# Designing a nanobody against ribonuclease P protein component

Target, ribonuclease P protein component from Actinomycetes: MLLPRVNRLRSSDEIREVVNKGKRISSKLATLHYLPAETNRFAIVVSKAVGGAVVRNQVKRRLRAVLSGQTTHSPSISGVVRVRPGANRMSYQQVDSQIVEILEQIR

Starting nanobody (both chains numbered sequentially): DVQLQASGGGSVQAGGSLRLSCVASQNLFRLYTMGWYRQVPGSQRERVALIFNDVTSYAGSVEGRFTISRDNAKNSIYLQMNNLKPEDSAVYYCRALGSGDYWGQGTQVTVSS

Here is the predicted structure of the unmutated complex.
């Protein structure tokens, strides 16, 4: 299941703000930038180094599904997840555990 | 039953300073994003500043002048407001966002020119 539209960070200005001003936490899968916010909203940035458009979209769908399961977590933040090369080779369980690990670090 | 009590409002001349305090009835620091909002009559409440742990964000109109902070031992957040302007006059509210959504009572800030 994809993130609901209300939980997606869409504005280029908002994404830039989170990346520039937010706190940074890294794992094997990705780097998370986050700021406190009124609602949980996330953007997923997948570089071309991960692969072609089909591959990058597969990675995005996988991450959105994992994040959708996590959107009920406190606290409320705006986050930008930048995906590392190699994420396309991770299983769903590996992606889930990496995202949970990152989110536990901000608590 | 989270209760939030805001205090520290008052009247001050432009260029002055005030410090707002908000005390929570229980420890919220790991699970809640907390913040300050303000409301001018006839308008919606607007976000002023948010904090979670040591990470903060500010409305553009107050950045550089206001500082939000937290004292976890006292279950409190603060808003230090420096170089106050007449347009900062409003009722200020604290808020805790997490598994619940809680608001404190307002405290009036009035900045005269």
């Amino acid at each position: 299941m994809l993130l609901p539209r209300v939980n997606r960070l869409r504005s280029s200005d908002e994404i830039r703000e989170v990346v520039n001003k937010g706190k940074r936490i890294s794992s094997k899968l990705a780097t998370l930038h986050y700021l406190p916010a009124e609602t949980n909203r996330f953007a997923i940035v997948v570089s071309k180094a991960v692969g072609g458009a089909v591959v990058r979209n597969q990675v995005k769908r996988r991450l959105r599904a994992v994040l959708s399961g996590q959107t009920t977590h406190s606290p409320s933040i705006s986050g930008v997840v930048r995906v590392r090369p190699g994420a396309n080779r991770m299983s769903y369980q590996q992606v889930d555990s990496q995202i949970v690990e990152i989110l536990e670090q901000i608590r | 039953d989270v209760q939030l009590q805001a205090s520290g409002g008052g009247s001050v001349q432009a260029g002055g300073s005030l410090r707002l305090s908000c005390v929570a009835s229980q420890n919220l620091f790991r699970l809640y994003t907390m913040g300050w909002y303000r409301q001018v009559p006839g308008s919606q409440r607007e976000r002023v500043a948010l904090i979670f742990n040591d990470v903060t964000s500010y409305a553009g109109s107050v950045e550089g002048r206001f500082t939000i902070s937290r004292d976890n031992a006292k279950n409190s957040i603060y808003l230090q407001m420096n170089n106050l302007k007449p347009e900062d006059s409003a009722v200020y509210y604290c808020r805790a966002l997490g598994s619940g959504d809680y608001w404190g009572q307002g405290t009036q800030v009035t900045v005269s020119s």

All structures and binding effects here are computed, not measured.

## Design 1: N53V and V55I

How do these CDR2 swaps compare with the parent, the best design so far?

Prediction: Predicted affinity decreases. I55 keeps valine's contacts with target K23 and Y34–P36, but V53 loses asparagine's hydrogen bond to the target's I106 backbone, a possible cause. The starting design remains the parent.

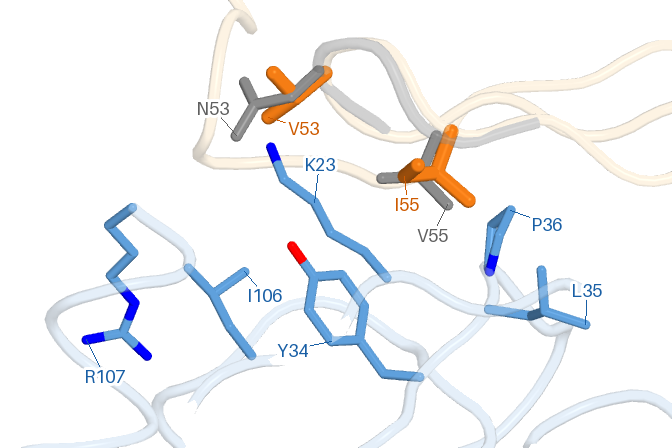
N53V and V55I with target K23, Y34–P36, I106 and R107; old side chains are gray, new ones orange and target residues blue. These views use one predicted model apiece and draw its polar contacts as dashes; the text counts only contacts that most of the models share.

## Design 2: L50H and T56W

What do two rings in CDR2 do?

Prediction: Predicted affinity falls sharply, with no reliable binding pose. The parent's L50 rests against target P36 and A37, a nonpolar patch that may suit histidine poorly. T56 only grazes the target.

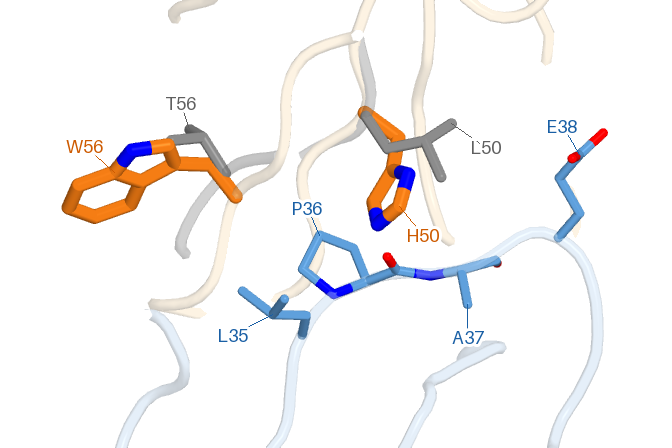
L50H and T56W on the parent's pose, with target L35–E38.

## Design 3: L31R and L50D

How do charges in CDR1 and CDR2 fare?

Prediction: They are predicted to be strongly deleterious, leaving the pose uncertain. L31 only skims target S74 and P75, while aspartate at 50 would bring negative charge to the nonpolar patch, near target E38.

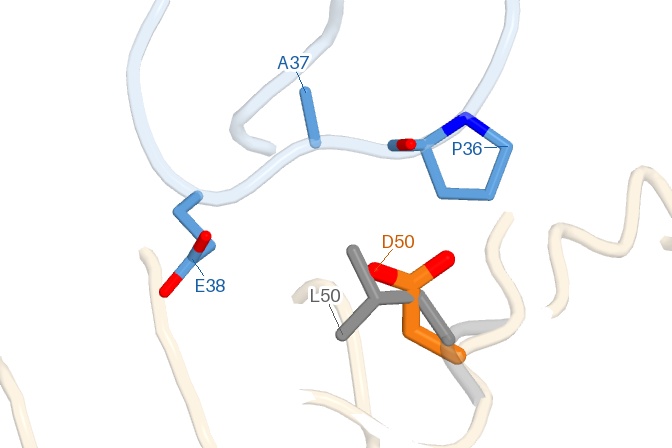
L50D on the parent's pose, with target P36–E38.

## Design 4: G98S and S99G

What if these CDR3 neighbors trade places?

Prediction: The exchange is predicted to be neutral and is not kept. S98 gains contact with target P75, while position 99 has no consistent partner before or after.

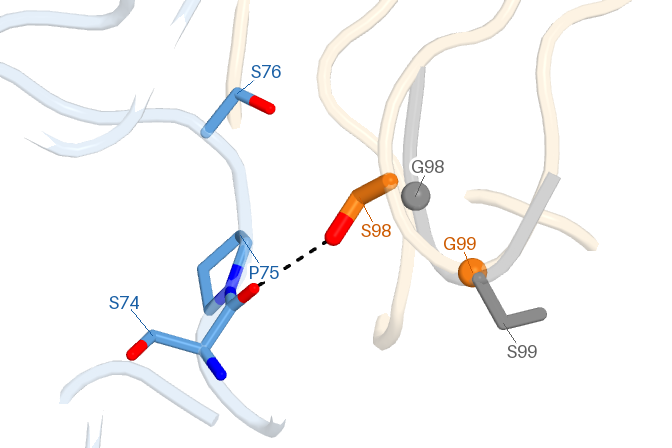
G98S and S99G with target S74–S76.

## Design 5: L50Q and T56Y

What comes of glutamine and tyrosine in CDR2?

Prediction: Predicted affinity drops steeply, and no dependable pose emerges. Polar glutamine may be a poor substitute for leucine against target P36 and A37, though the tyrosine could also contribute.

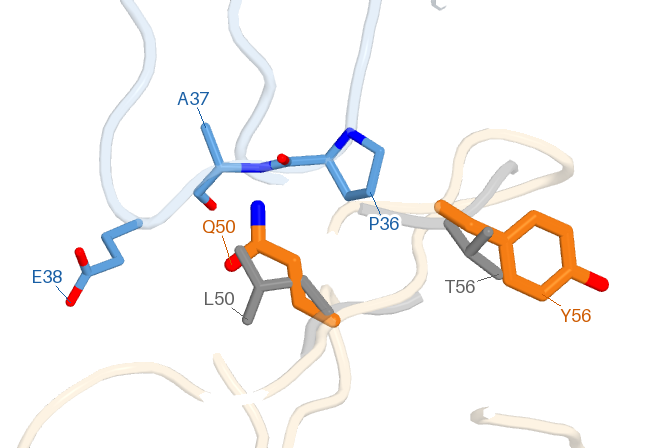
L50Q and T56Y on the parent's pose, with target P36–E38.

## Design 6: T33L and R95Y

What follows from these swaps in CDR1 and CDR3?

Prediction: The pair is predicted to be highly deleterious, with no trustworthy pose. Leucine cannot reproduce T33's hydrogen bond to the target's S76 backbone, nor tyrosine R95's salt bridge to target E38. Either loss could matter.

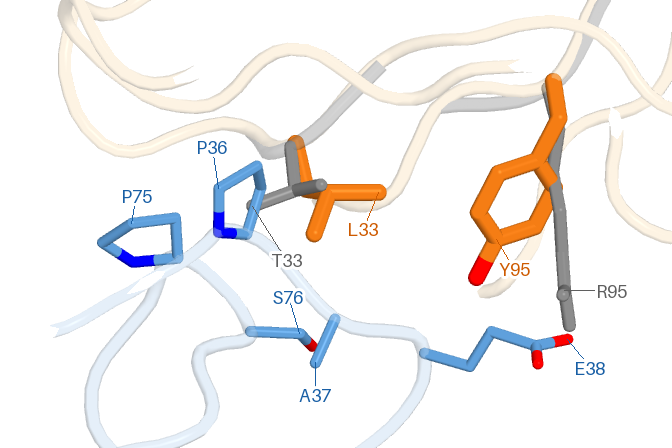
T33L and R95Y on the parent's pose, with target P36–E38, P75 and S76.

## Design 7: R30Y and F52W

How do these aromatic swaps in CDR1 and CDR2 fare?

Prediction: Predicted affinity decreases. Y30, like arginine, just brushes target R107. W52 adds R107 to phenylalanine's contacts with target P75 and I106, but binder T33 and N53 lose their hydrogen bonds. The larger ring may displace its neighbors.

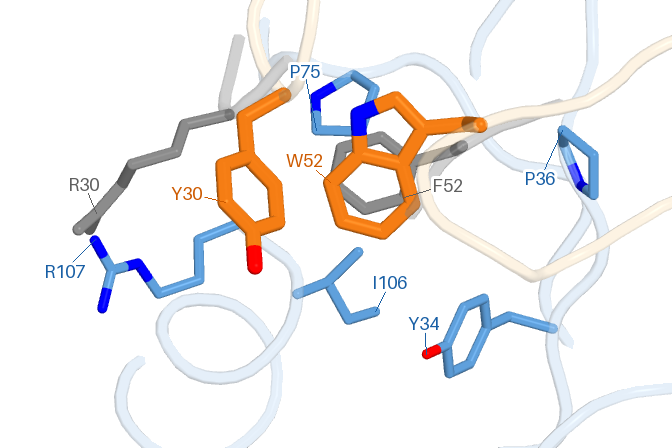
R30Y and F52W with target Y34, P36, P75, I106 and R107.

## Design 8: T33F and S57I

What does nonpolar bulk in CDR1 and CDR2 do?

Prediction: A large decrease in affinity is predicted, and the pose is unresolved. S57 hardly meets the target, whereas T33 sits against target P36 and bonds to S76. Phenylalanine lacks the hydroxyl and may not fit.

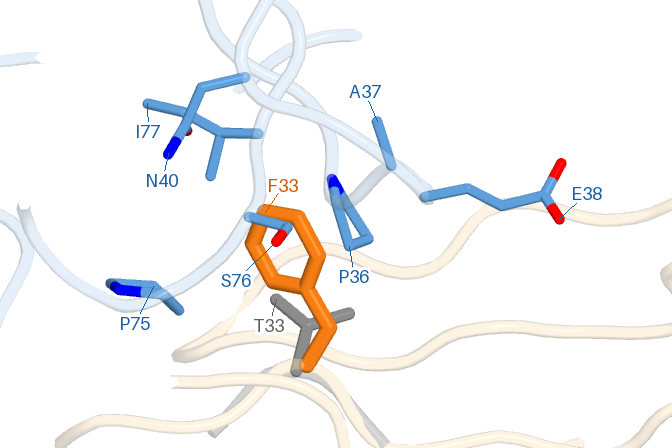
T33F on the parent's pose, with target P36–E38 and P75–I77.

## Design 9: L31F and S57D

What about a ring in CDR1 and an acid in CDR2?

Prediction: Predicted affinity increases, and this becomes the parent. D57 takes over binder E63's salt bridge with target K21, despite lying near the like-charged target E17. F31 extends leucine's light contacts to target H73 and R107, and binder F52 gains target Y34. Neither swap can be credited alone.

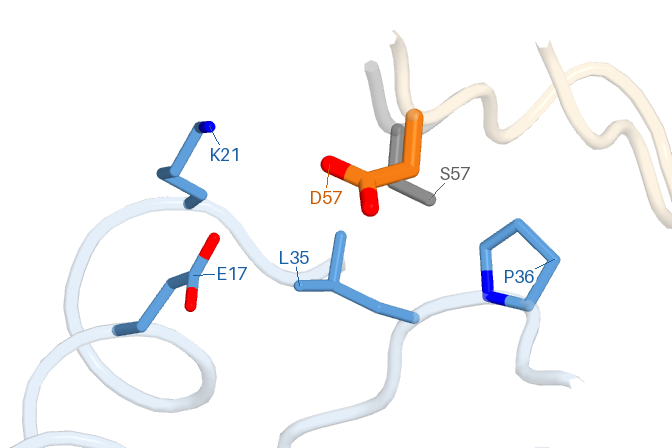
S57D with target E17, K21, L35 and P36.

## Design 10: L50Y and L97F

What if rings replace leucines in CDR2 and CDR3?

Prediction: This is predicted to be strongly deleterious, with no credible pose. In the parent, L50 meets target P36 and A37, and L97 meets target E38. Rings may crowd this stretch.

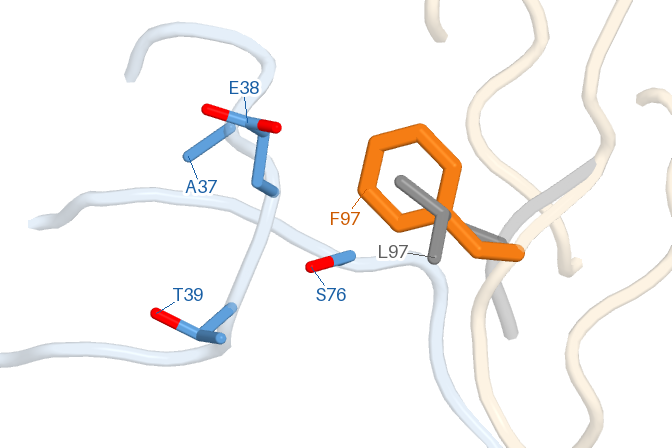
L97F on the parent's pose, with target A37–T39 and S76.

## Design 11: F31L and L97Y

How does restoring L31 combine with tyrosine in CDR3?

Prediction: Predicted affinity decreases greatly, and the pose becomes unreliable. The reversion removes a ring that only lightly meets the target, while tyrosine may be too large where L97 touches target E38.

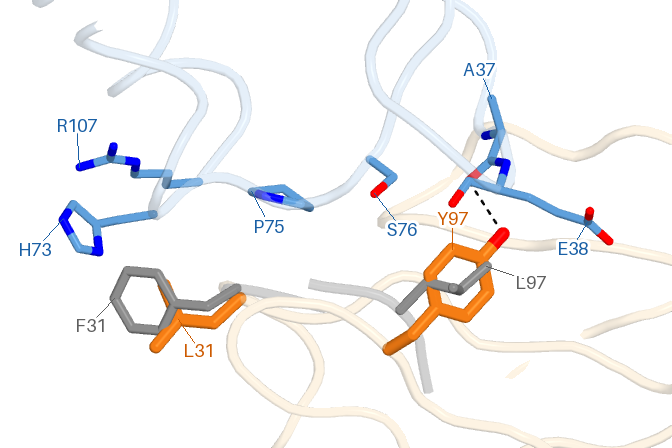
F31L and L97Y with target A37, E38, H73, P75, S76 and R107.

## Design 12: F31L and L97F

What does the same reversion do with phenylalanine at 97?

Prediction: Predicted affinity decreases. F97 contacts target A37 and S76 as well as E38, but binder T33 loses its packing against S76. Only a hydroxyl separates this design from design 11, so tyrosine appears the less tolerated ring.

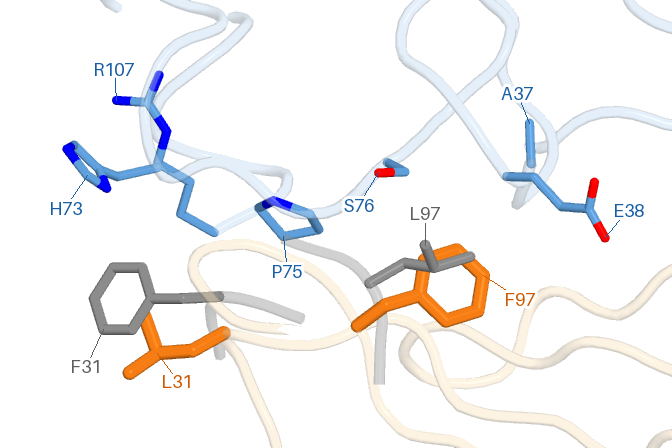
F31L and L97F with target A37, E38, H73, P75, S76 and R107.

## Design 13: R30E and T56M

What do a CDR1 charge reversal and a CDR2 methionine do?

Prediction: They are predicted to be deleterious. Both positions stay peripheral, and E30 forms no salt bridge with target R107. Binder D54 gains one with target K23, but binder T33 loses its hold on target P36 and S76, which may outweigh it.

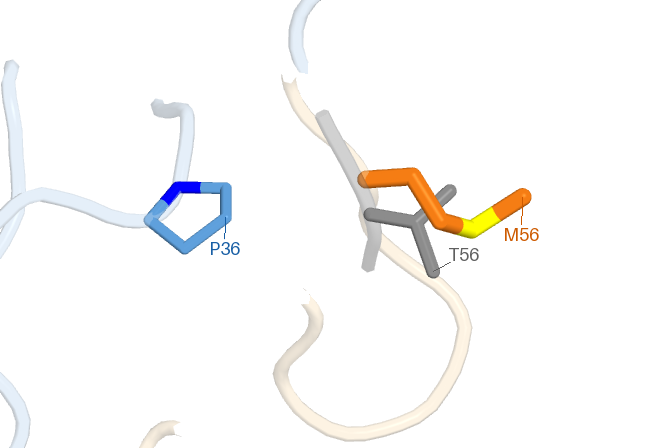
T56M with target P36.

## Design 14: R30I and F52Q

How do these swaps in CDR1 and CDR2 fare?

Prediction: Predicted affinity falls far below the parent's, with no convincing pose. R30 is marginal in the parent, but F52 lies against target Y34, P75 and I106, a largely nonpolar surface that glutamine probably covers poorly.

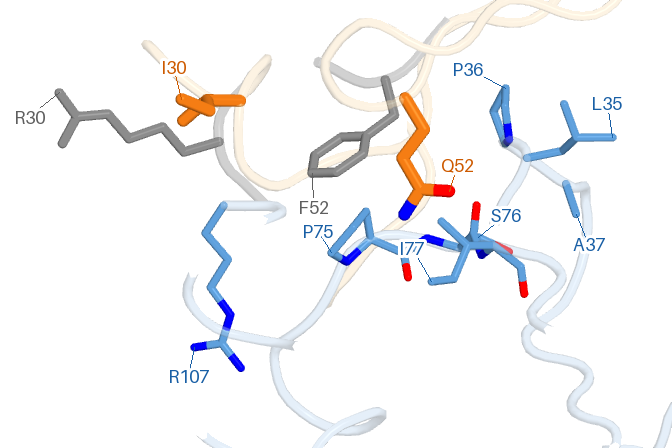
R30I and F52Q on the parent's pose, with target L35–A37, P75–I77 and R107.

## Design 15: T33S and L50W

What if one side chain shrinks in CDR1 and another grows in CDR2?

Prediction: Affinity is predicted to decrease, and the nanobody docks differently. W50 contacts target E38 and T39 instead of P36 and A37. S33 only grazes E38, losing threonine's bond to target S76. Tryptophan may not fit the original arrangement.

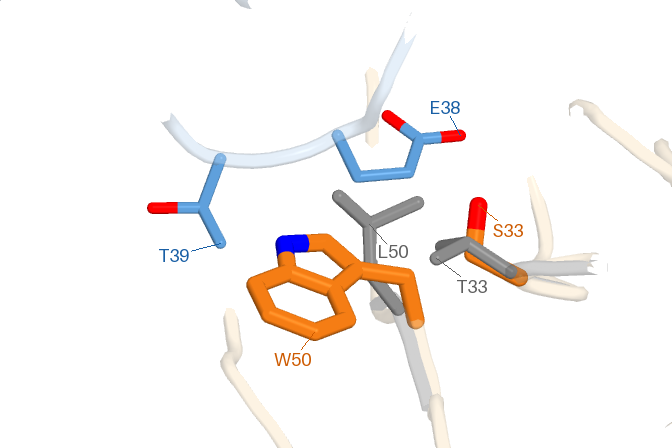
T33S and L50W with target E38 and T39, the parent laid onto the new pose.

## Design 16: V55M and L97S

What do methionine in CDR2 and serine in CDR3 do?

Prediction: The pair is predicted to be beneficial and becomes the parent. M55 keeps valine's partners. S97 trades leucine's contact with target E38 for side-chain and backbone hydrogen bonds to target S76, a plausible source of the gain. The E38 salt bridge passes from binder R95 to framework R47.

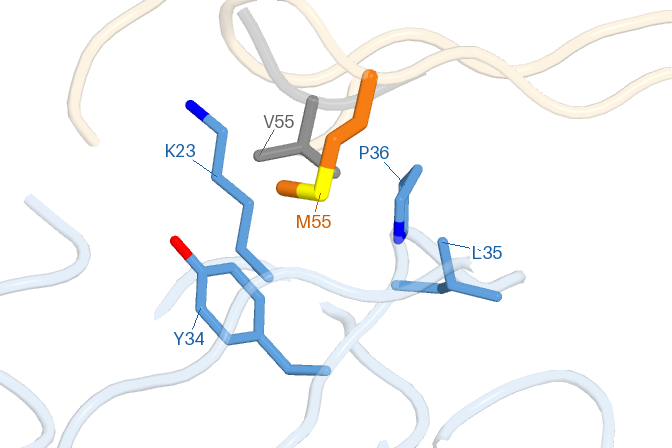
V55M with target K23 and Y34–P36.

## Design 17: N53G and G100W

What if CDR2 gains a glycine and CDR3 loses one?

Prediction: Predicted affinity increases, making this the parent. Neither new residue makes firm contact, and N53 was by now only brushing target I106. Binder R30, however, gains hydrogen bonds to the backbone of target E104 and I106, despite nearing the positive R107. Glycine may make room, but W100's role is unexplained.

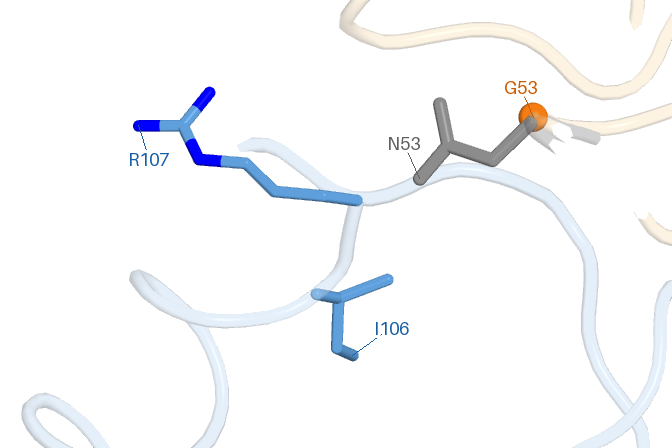
N53G with target I106 and R107.

## Design 18: S97I and S99G

What happens when CDR3 gives up these serines?

Prediction: Predicted affinity decreases. I97 touches target E38 and keeps the backbone bond to target S76, but loses the side-chain bond. G99 loses the bonds that S99 now makes to the backbone of target L2 and S74. Binder R95's restored salt bridge with E38 apparently cannot compensate.

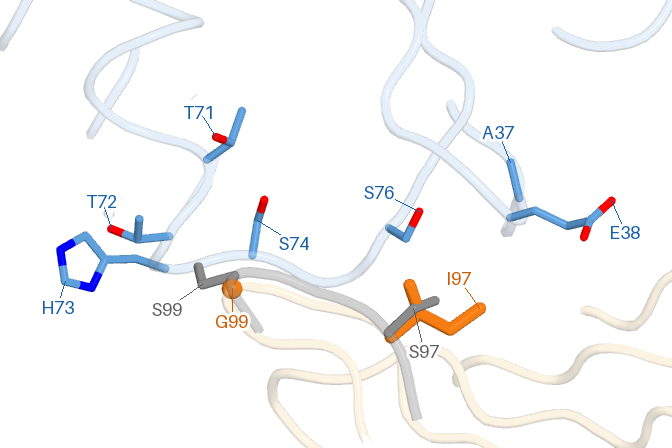
S97I and S99G with target A37, E38, T71–S74 and S76.

## Design 19: F52Q and G98Y

How do glutamine in CDR2 and tyrosine in CDR3 fare?

Prediction: They are predicted to be strongly deleterious. Y98 trades glycine's backbone bond to target S76 for contacts with H73–P75. Q52 keeps target P36 and P75 but loses Y34, I106 and R107, and binder R30 loses its hydrogen bonds. As in design 14, removing the ring is a likely cause.

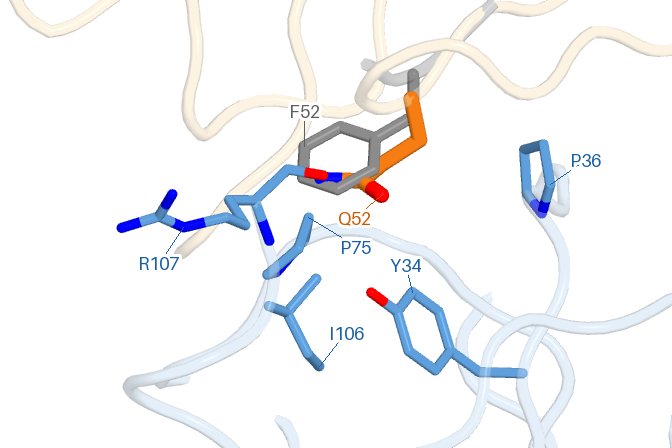
F52Q with target Y34, P36, P75, I106 and R107.

## What this target wants

Design 17 is the best overall, carrying L31F, N53G, V55M, S57D, L97S and G100W. Its modelled interface is confident, and its predicted affinity is far above the starting design's.

Final sequence: DVQLQASGGGSVQAGGSLRLSCVASQNLFRFYTMGWYRQVPGSQRERVALIFGDMTDYAGSVEGRFTISRDNAKNSIYLQMNNLKPEDSAVYYCRASGSWDYWGQGTQVTVSS

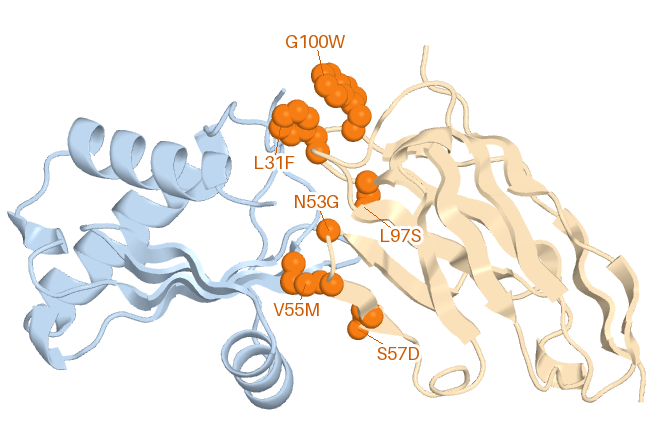
The final complex, with the target pale blue, the binder pale orange and changed side chains as orange spheres.

The predictions favor a nonpolar center in CDR2: L50 against target P36 and A37, F52 across target Y34, P36, P75 and I106, and M55 along target K23 and Y34–P36.

Around it, they favor small residues that hydrogen-bond: binder T33, S97 and G98 to target S76, and S99 to the target backbone nearby. Binder Y37, R47 and R95 supply polar partners for target E38, D54 pairs with target K23, and R30 reaches the target's C-terminal backbone.

Because swaps came in pairs, individual effects remain inferences. Still, the predictions argue against polar or aromatic replacements for L50, glutamine or tryptophan at 52, replacing T33, and bulky side chains at 97.